# A helical minibinder against a nucleotidyl transferase domain protein

The surface covered by the binder was a partly hydrophobic helical face, bordered by charged side chains and adjoining strands and loops. It belonged to a polymerase nucleotidyl transferase domain-containing protein from the Parcubacteria group.

Target sequence: MVKKVLPENIIKAAKSFRSSLENDRILIDSMIIFGSQAKGNTRPESDIDICVVSPSFGRNDLEEMQMLFRKARRVDSRIEPYPLNPKNLKEVDNPIVSEILSWGVLV

Starting binder, 77 residues: MSEEIKKELAKIKKKALKRLGPGGLSPDVIEMFDRALAAVAEDAEEEGQEPDEEALAFYLKFLLRVARRFLARRRRR

Computed backbone of the complex, before any changes:
Amino acid sequence: MVKKVLPENIIKAAKSFRSSLENDRILIDSMIIFGSQAKGNTRPESDIDICVVSPSFGRNDLEEMQMLFRKARRVDSRIEPYPLNPKNLKEVDNPIVSEILSWGVLV
Amino acid sequence: MSEEIKKELAKIKKKALKRLGPGGLSPDVIEMFDRALAAVAEDAEEEGQEPDEEALAFYLKFLLRVARRFLARRRRR
């Protein structure tokens, strides 16, 4: 993963999302922007793909994804969240994990 | 669940299944889709309003991400 300079509005959206999760006491190890925003091939309406890495995730994928989507929608509806447990960042045969490791941008 | 919400969710399910392609039509994927749709329907009912196009696009993103995560987990055996 690398640090890149992303547009200010993208960083603000990600930071607002992080704050929303932290207000609900979700422990966040890292937040990683991936997808088109990380690759730099965006349009004005492009999604903001955000991987949320937390040791709290991995117990019930549907419930965790639903909770993240609910919060994302209230923060910035362009955000498309993806929960990961830190242990799962090793699963390179998962296409999303492989993309995050190749192109991901730490927030 | 209101009839309008049912109609809109049926459209979203159809769009999501089309984007997943033939491999997304297995009984396992359809069952997972129905569970995810139930979660979306619960959110829409709690809002108390008909979802607008932005909300529907957001629900579609949710459904696709859940489906692809489920498929990725199955394929890693």

The binder's third helix lay across the target's Leu62, Met65 and Phe69 and reached the strand bearing Glu80 and Tyr82. Its second helix faced the target's Gln66, Arg70 and Arg73. All structures and binding outcomes here were predicted by computer, not measured. Each design was made from, and compared with, the best so far, called the template.

## 1. Positions 36 and 42

Alanine 36 to methionine was paired with glutamate 42 to serine. In the binder's second helix, Ala36 had grazed the target's Leu62, and Glu42 its Gln66 and Arg70. Computed against the template, the pair was negative for binding. No reliable pose emerged, and such light original contacts offered little explanation.

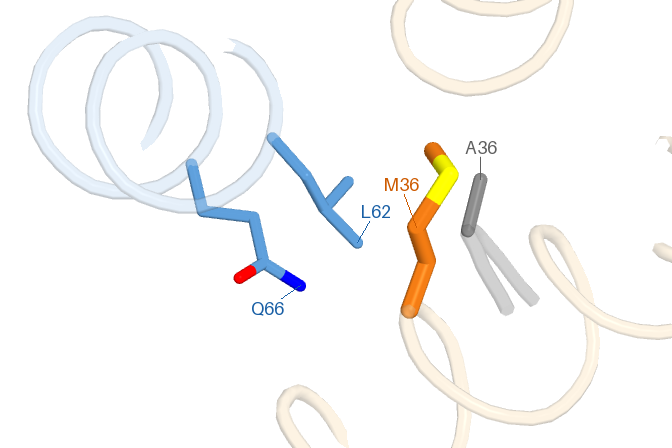
Alanine 36 to methionine near target Leu62 and Gln66, with the old side chain gray, the new one orange and target residues blue. These views use one predicted model apiece and draw its polar contacts as dashes; only those that persist from model to model count as bonds in the text.

## 2. Positions 43, 54, 65 and 69

This design combined aspartate 43 to glutamate, glutamate 54 to arginine, arginine 65 to histidine and arginine 69 to lysine. Asp43 had bonded to target Gln66 and Arg70, while Glu54 brushed target Ser77. Arg65 had formed salt bridges with target Asp49 and Glu80, and Arg69 with target Asp61; both also lay against its Met65 and Tyr82.

Predicted affinity was lower than the template's. The binder could not be placed with confidence, perhaps because several polar contacts changed shape at once.

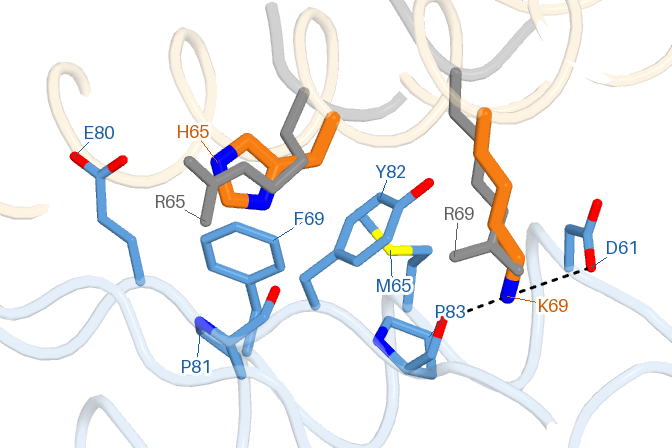
Arginine 65 to histidine and arginine 69 to lysine, with target Asp61, Met65, Glu80 and Tyr82.

## 3. Positions 47 and 73

Glutamate 47 to aspartate accompanied arginine 73 to tryptophan. Binder Glu47 had formed a salt bridge with target Arg73, and binder Arg73 with target Asp61. Put simply, the modelled binder stuck about as tightly as before.

The shorter Asp47 held no steady contact, and binder Arg76 lost its bridge to target Glu91. Trp73 rested on target Asn88 and Glu91, possibly compensating. The template was kept.

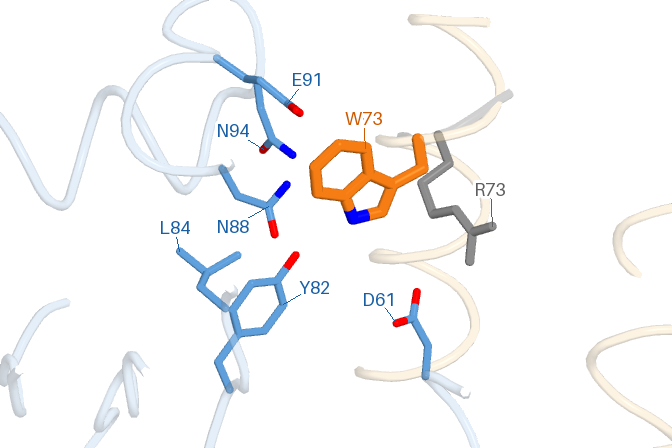
Arginine 73 to tryptophan, with target Asp61, Asn88 and Glu91.

## 4. Positions 59, 62, 73 and 76

The substitutions were tyrosine 59 to phenylalanine, phenylalanine 62 to leucine, arginine 73 to valine and arginine 76 to isoleucine. Tyr59 had hydrogen-bonded to target Arg73, and Phe62 had nestled among target Leu62, Met65, Gln66 and Phe69. The arginines had paired with target Asp61 and Glu91, respectively.

Predicted affinity was greatly diminished, and the pose was uncertain. Losing the central aromatic ring was a plausible cause, though polar contacts were removed with it.

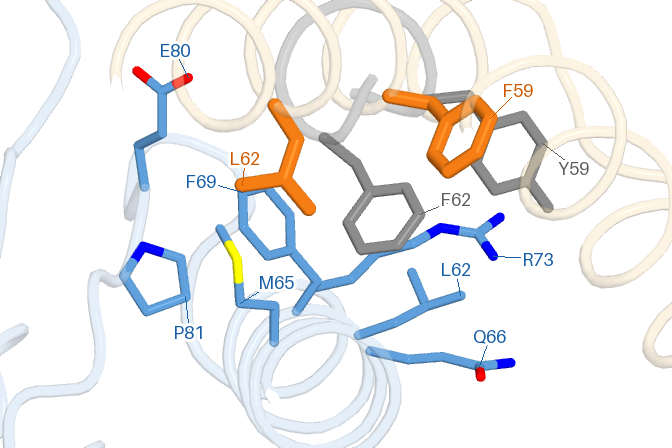
Phenylalanine 62 to leucine and tyrosine 59 to phenylalanine, overlaid on the template's pose near target Met65, Phe69 and Arg73.

## 5. Positions 36 and 55

Alanine 36 to isoleucine came with alanine 55 to serine. The alanines had only skimmed target Leu62 and Arg73, respectively. As a result of the pair, computed affinity was lost. With no dependable pose, the cause stayed unclear, although both replacements generally suit helices less well than alanine.

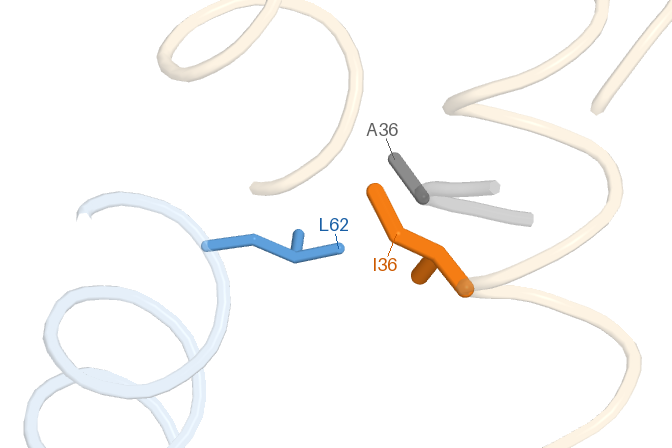
Alanine 36 to isoleucine beside target Leu62.

## 6. Positions 36 and 58

Alanine 36 to tryptophan joined phenylalanine 58 to aspartate. Ala36 had sat at the fringe of target Leu62, while Phe58, in the third helix, covered target Phe69, Ala72, Arg73 and Ser77. The computed outcome was strongly negative for binding.

No credible complex formed in the model. A small carboxylate would poorly replace a ring on that largely nonpolar patch, and the bulky tryptophan may have added crowding.

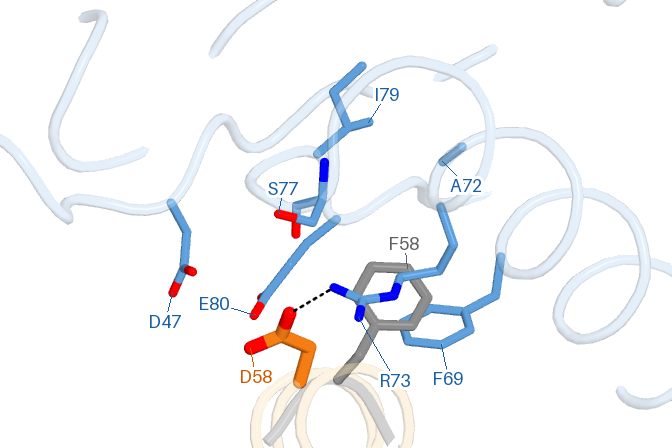
Phenylalanine 58 to aspartate, with target Phe69, Ala72, Arg73 and Ser77.

## 7. Positions 36, 47, 61 and 69

This design carried alanine 36 to aspartate, glutamate 47 to lysine, lysine 61 to threonine and arginine 69 to isoleucine. Ala36 had lain near target Leu62, and the others had formed salt bridges with target Arg73, Asp47 and Asp61, respectively.

Affinity was predicted to be far below the template's, and the placement was unreliable. Lys47 would have put a positive charge opposite an arginine, but no single cause was isolated.

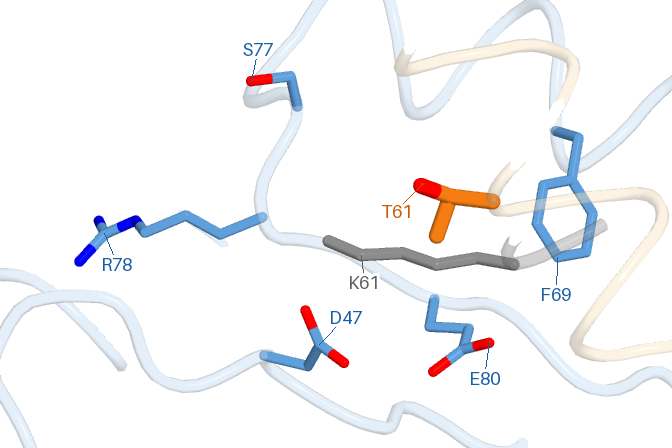
Lysine 61 to threonine, overlaid on the template's pose near target Asp47 and Glu80.

## 8. Positions 62 and 76

Phenylalanine 62 to glutamate was combined with arginine 76 to asparagine. Phe62 had occupied the middle of the target's helical face, and Arg76 had met its Glu91 and Asp93. The binder was expected to stick much less tightly. It found no convincing pose, plausibly because burying a charge among target Leu62, Met65 and Phe69 would be costly.

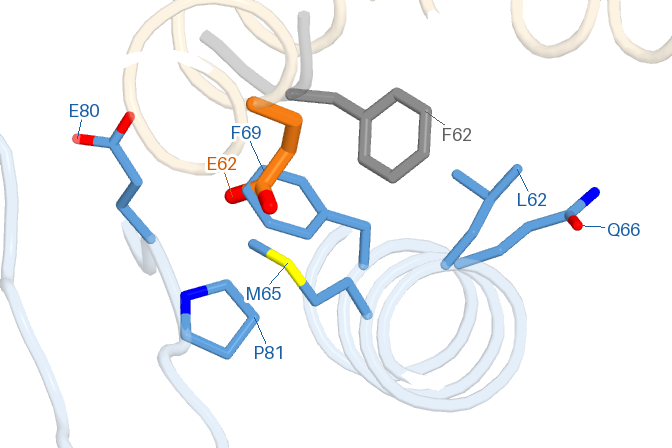
Phenylalanine 62 to glutamate, overlaid on the template's pose among target Leu62, Met65, Gln66 and Phe69.

## 9. Positions 43 and 58

Aspartate 43 to serine accompanied phenylalanine 58 to leucine. Asp43 had engaged target Gln66 and Arg70, and Phe58 the patch around target Phe69. Modelled affinity was sharply diminished, leaving the pose unresolved. Leucine's hydrophobicity may have been no substitute for a flat ring, though the lost aspartate could also have contributed.

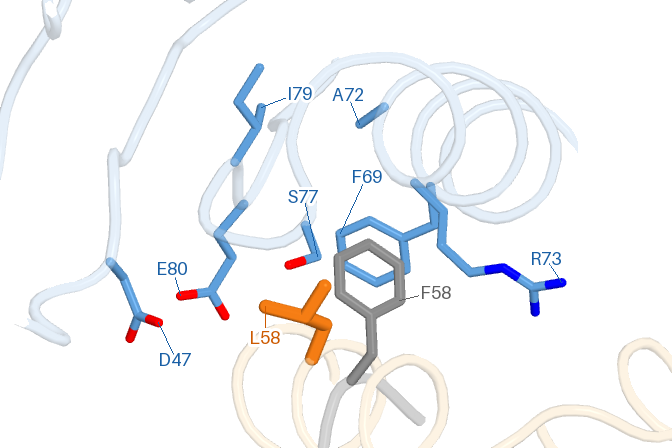
Phenylalanine 58 to leucine near target Phe69, Ala72, Arg73 and Ser77.

## 10. Positions 46, 58, 59 and 72

The substitutions were glutamate 46 to alanine, phenylalanine 58 to tyrosine, tyrosine 59 to tryptophan and alanine 72 to glutamate. Glu46 had lacked a steady partner, and Phe58 had rested on target Phe69. Tyr59 had hydrogen-bonded to target Arg73, and Ala72 had grazed target Asn94. Predicted affinity was gained, and all four entered the template.

Tyr58 kept most of the ring's packing and added hydrogen bonds to the target backbone at Phe69, Arg73 and Ile79. Trp59 brushed target Phe69 and Arg73, Glu72 leaned on target Asn94, and Ala46 stayed unengaged. The tyrosine hydroxyl was an appealing explanation, but was never tested alone.

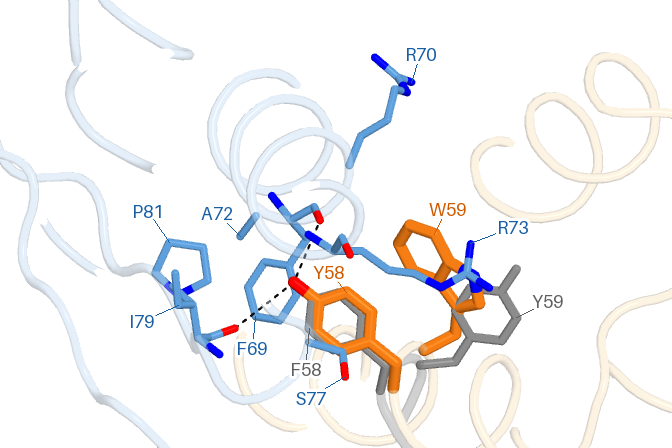
Phenylalanine 58 to tyrosine and tyrosine 59 to tryptophan, with target Phe69, Arg73, Ser77 and Ile79.

## 11. Positions 58 and 62

Tyrosine 58 to glutamate came with phenylalanine 62 to tryptophan. Both rings had pressed on target Phe69, with Tyr58 also bonding to the target backbone. Computed against the template, this was heavily negative for binding. No trustworthy pose remained. Glutamate removed one ring, and tryptophan may have been too large for the other's site.

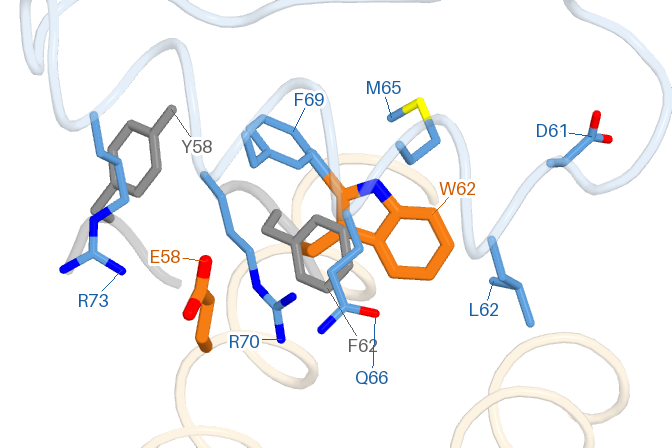
Phenylalanine 62 to tryptophan and tyrosine 58 to glutamate near target Met65, Gln66, Phe69 and Arg73.

## 12. Positions 65 and 72

Arginine 65 to alanine was paired with glutamate 72 to aspartate. Arg65 had bridged target Asp49 and Glu80 while lying on its Met65, Phe69 and Tyr82. Glu72 had touched target Asn94. Predicted affinity was about the same, so the template stayed.

Ala65 touched only target Phe69, and Asp72 had no steady partner. Binder Lys61 gained contacts with target Phe69 and the Ser77 backbone, which may have compensated. Despite its extensive contacts, Arg65 appeared dispensable.

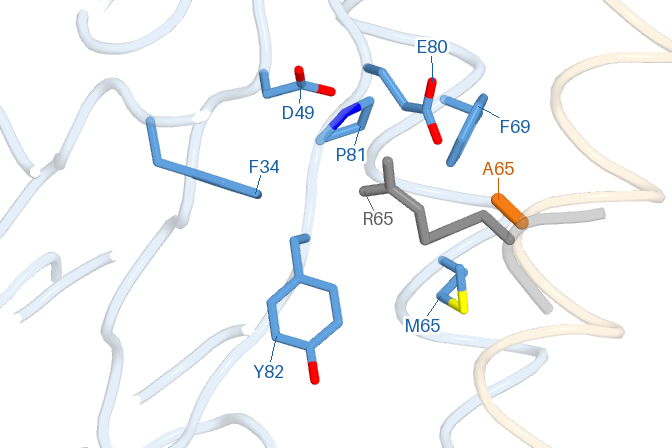
Arginine 65 to alanine, with target Asp49, Phe69, Glu80 and Tyr82.

## 13. Positions 62 and 73

Phenylalanine 62 to isoleucine joined arginine 73 to leucine. Phe62 had contacted target Met65, Gln66 and Phe69, and binder Arg73 had paired with target Asp61. The modelled binder stuck far less tightly and had no well-defined placement. Since design 3 had tolerated losing that arginine, the missing ring was the likelier cause.

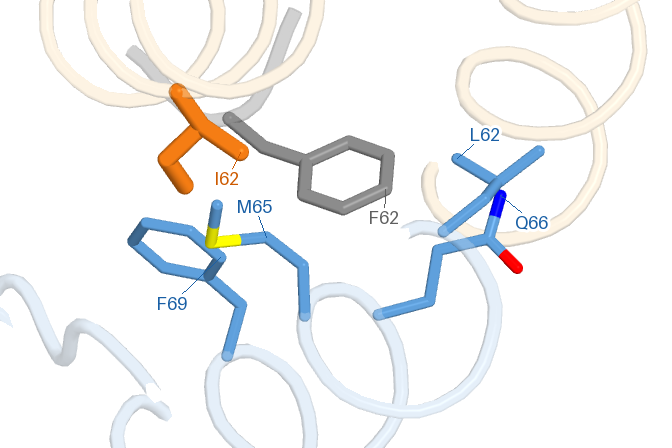
Phenylalanine 62 to isoleucine among target Leu62, Met65, Gln66 and Phe69.

## 14. Positions 62 and 69

Phenylalanine 62 to tyrosine accompanied arginine 69 to glutamate. Phe62 had sat on the target helix, while Arg69 had spanned target Asp61, Met65, Tyr82 and Pro83. Predicted affinity fell far below the template's.

Tyr62 preserved the packing and added a hydrogen bond to target Gln66. Glu69 hydrogen-bonded to target Tyr82 but lost the other partners. Lost coverage and repulsion from target Asp61 probably mattered, although the tyrosine could not be cleared.

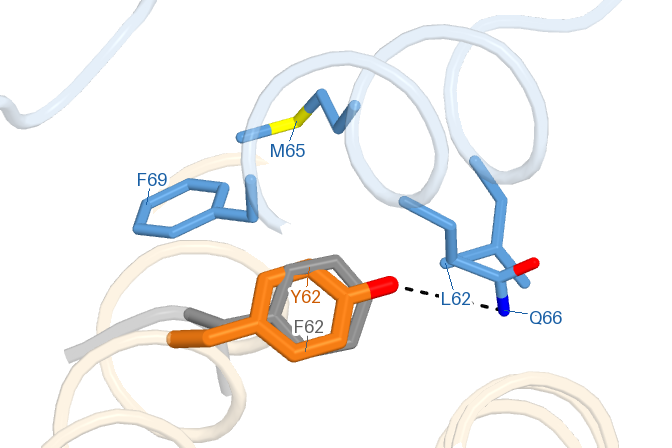
Phenylalanine 62 to tyrosine, with target Leu62, Met65, Gln66 and Phe69.

## 15. Positions 50 and 73

Glutamate 50 to proline was combined with arginine 73 to lysine. Glu50, in a binder loop, had no steady target contact, and Arg73 had formed a salt bridge with target Asp61. Computed affinity was gained, and both substitutions were carried forward.

Lys73 kept the bridge and Pro50 remained unengaged. Binder Glu72 now reached target Pro95, and Arg76 rested on target Asp93. Proline may have stiffened the loop, but the contacts did not clearly explain the gain.

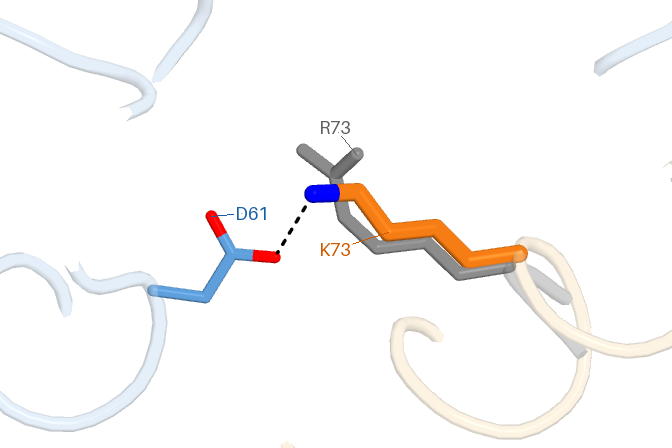
Arginine 73 to lysine beside target Asp61.

## 16. Positions 3, 43, 66 and 69

This design carried glutamate 3 to serine, aspartate 43 to alanine, valine 66 to alanine and arginine 69 to methionine. Glu3 had no steady partner, and Asp43 had paired with target Arg70. Val66 had touched target Leu62 and Met65, and Arg69 had stretched from target Asp61 to Pro83. The computed outcome was roughly flat for binding, and the template was retained.

Neither Ser3 nor Ala43 held a contact, and Ala66 only skimmed its neighbours. Met69 preserved the arginine's packing without its polar bonds. Gains and losses may have cancelled.

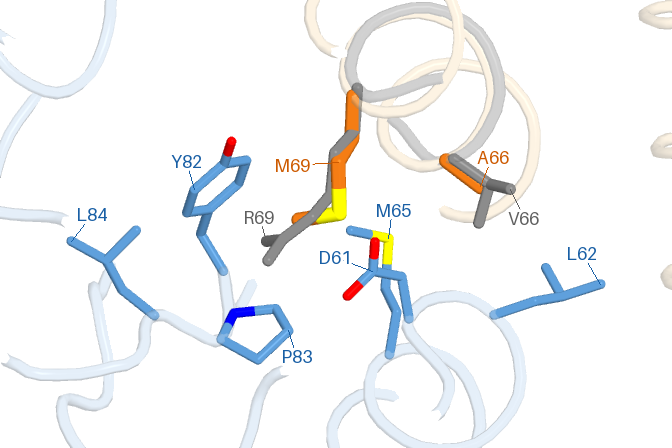
Arginine 69 to methionine and valine 66 to alanine near target Asp61, Leu62, Met65 and Tyr82.

## 17. Positions 35 and 61

Arginine 35 to tryptophan came with lysine 61 to isoleucine. Arg35 had rested on target Leu62, while Lys61 had paired with target Asp47 and lain against its Glu80. Predicted affinity was lower than the template's.

Trp35 contacted target Gln66 instead, Ile61 scarcely reached target Glu80, and binder Arg65 lost much of its packing. New salt bridges from the second helix did not make up the difference. The target's acidic edge probably suited lysine better.

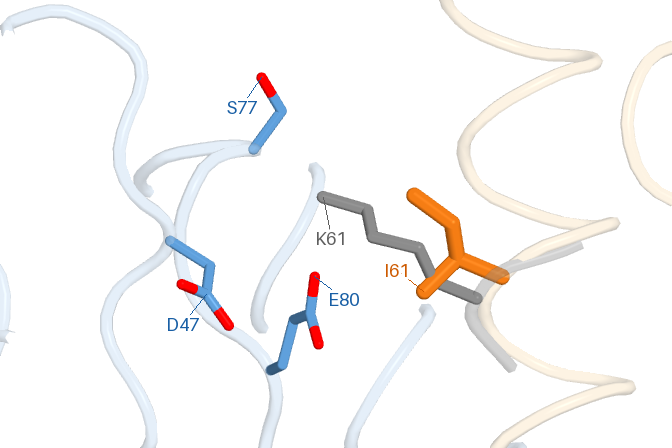
Lysine 61 to isoleucine, with target Asp47, Ser77 and Glu80.

## 18. Positions 58, 66, 69 and 72

The substitutions were tyrosine 58 to isoleucine, valine 66 to leucine, arginine 69 to glutamate and glutamate 72 to asparagine. Tyr58 had bonded to the target backbone at Phe69 and Arg73. Val66 had touched target Leu62 and Met65, Arg69 had paired with target Asp61, and Glu72 had met target Asn94 and Pro95.

The binder was predicted to stick much more weakly, and its pose was doubtful. Removing the ring and placing an acid near target Asp61 were both plausible causes.

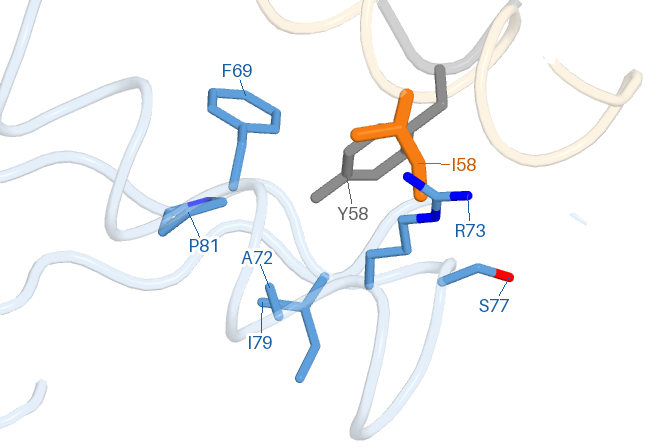
Tyrosine 58 to isoleucine near target Phe69, Arg73, Ser77 and Ile79.

## 19. Positions 66 and 69

Valine 66 to alanine was paired with arginine 69 to methionine. Val66 had packed against target Leu62 and Met65, and Arg69 had bonded to target Asp61 and the Pro83 backbone. Predicted affinity improved over the template, and both substitutions were kept.

Ala66 made only light contact, while Met69 lay across target Asp61, Met65, Tyr82 and Pro83. Binder Lys73 drew closer to target Asp61, and Trp59 settled on target Phe69. Methionine may have covered this site without the cost of burying a charge, and alanine may have allowed a closer fit. Design 16 had contained the same pair, so its additional substitutions apparently cancelled the benefit, most plausibly through the loss of Asp43.

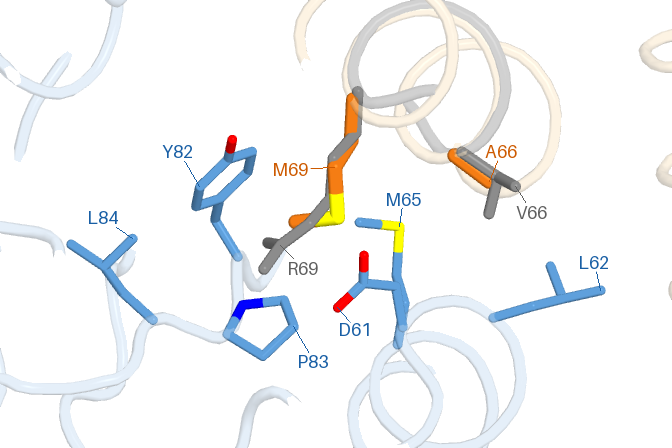
Arginine 69 to methionine and valine 66 to alanine, with target Leu62, Met65, Tyr82 and Pro83.

## What the predictions favored

Design 19 was the best overall, with a confidently modelled interface and predicted binding far better than the starting binder's.

Final sequence: MSEEIKKELAKIKKKALKRLGPGGLSPDVIEMFDRALAAVAEDAEAEGQPPDEEALAYWLKFLLRAARMFLEKRRRR

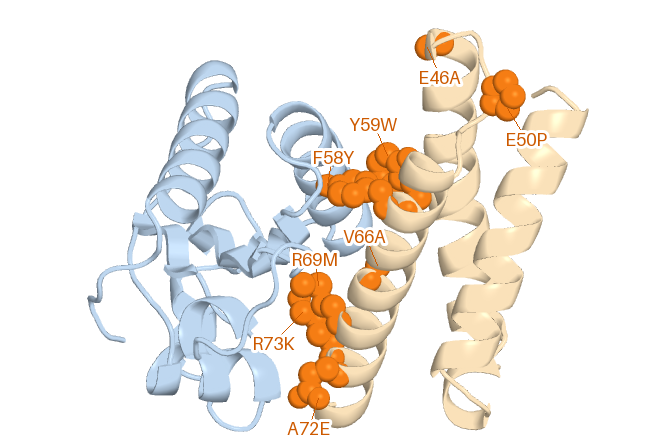
The final complex, with the target pale blue, the binder pale orange and side chains that differ from the start as orange spheres.

The predictions favored an interface carried by the binder's third helix, with two aromatic rings around target Phe69. Binder position 58 suited tyrosine, which added backbone hydrogen bonds to its packing, and position 62 suited phenylalanine. Methionine at binder position 69, together with alanine at 66, suited the surface around target Met65 and Tyr82.

Around that core, the favored design matched the target's charges. Binder Lys61 faced target Asp47 and Glu80, Lys73 faced target Asp61, and Arg75 and Arg76 faced its Asp93 and Glu91. On the second helix, Asp43 and Glu47 faced target Arg70 and Arg73. Some salt bridges appeared negotiable, as designs replacing binder residues 47, 65 or 73 could hold level.

Because substitutions always came in groups, the cautions remain inferences. The predictions argued against aliphatic or acidic residues at binder position 58, any tested replacement of Phe62 or Ala36, glutamate at 69, and exchanging Lys61 for a shorter, uncharged side chain.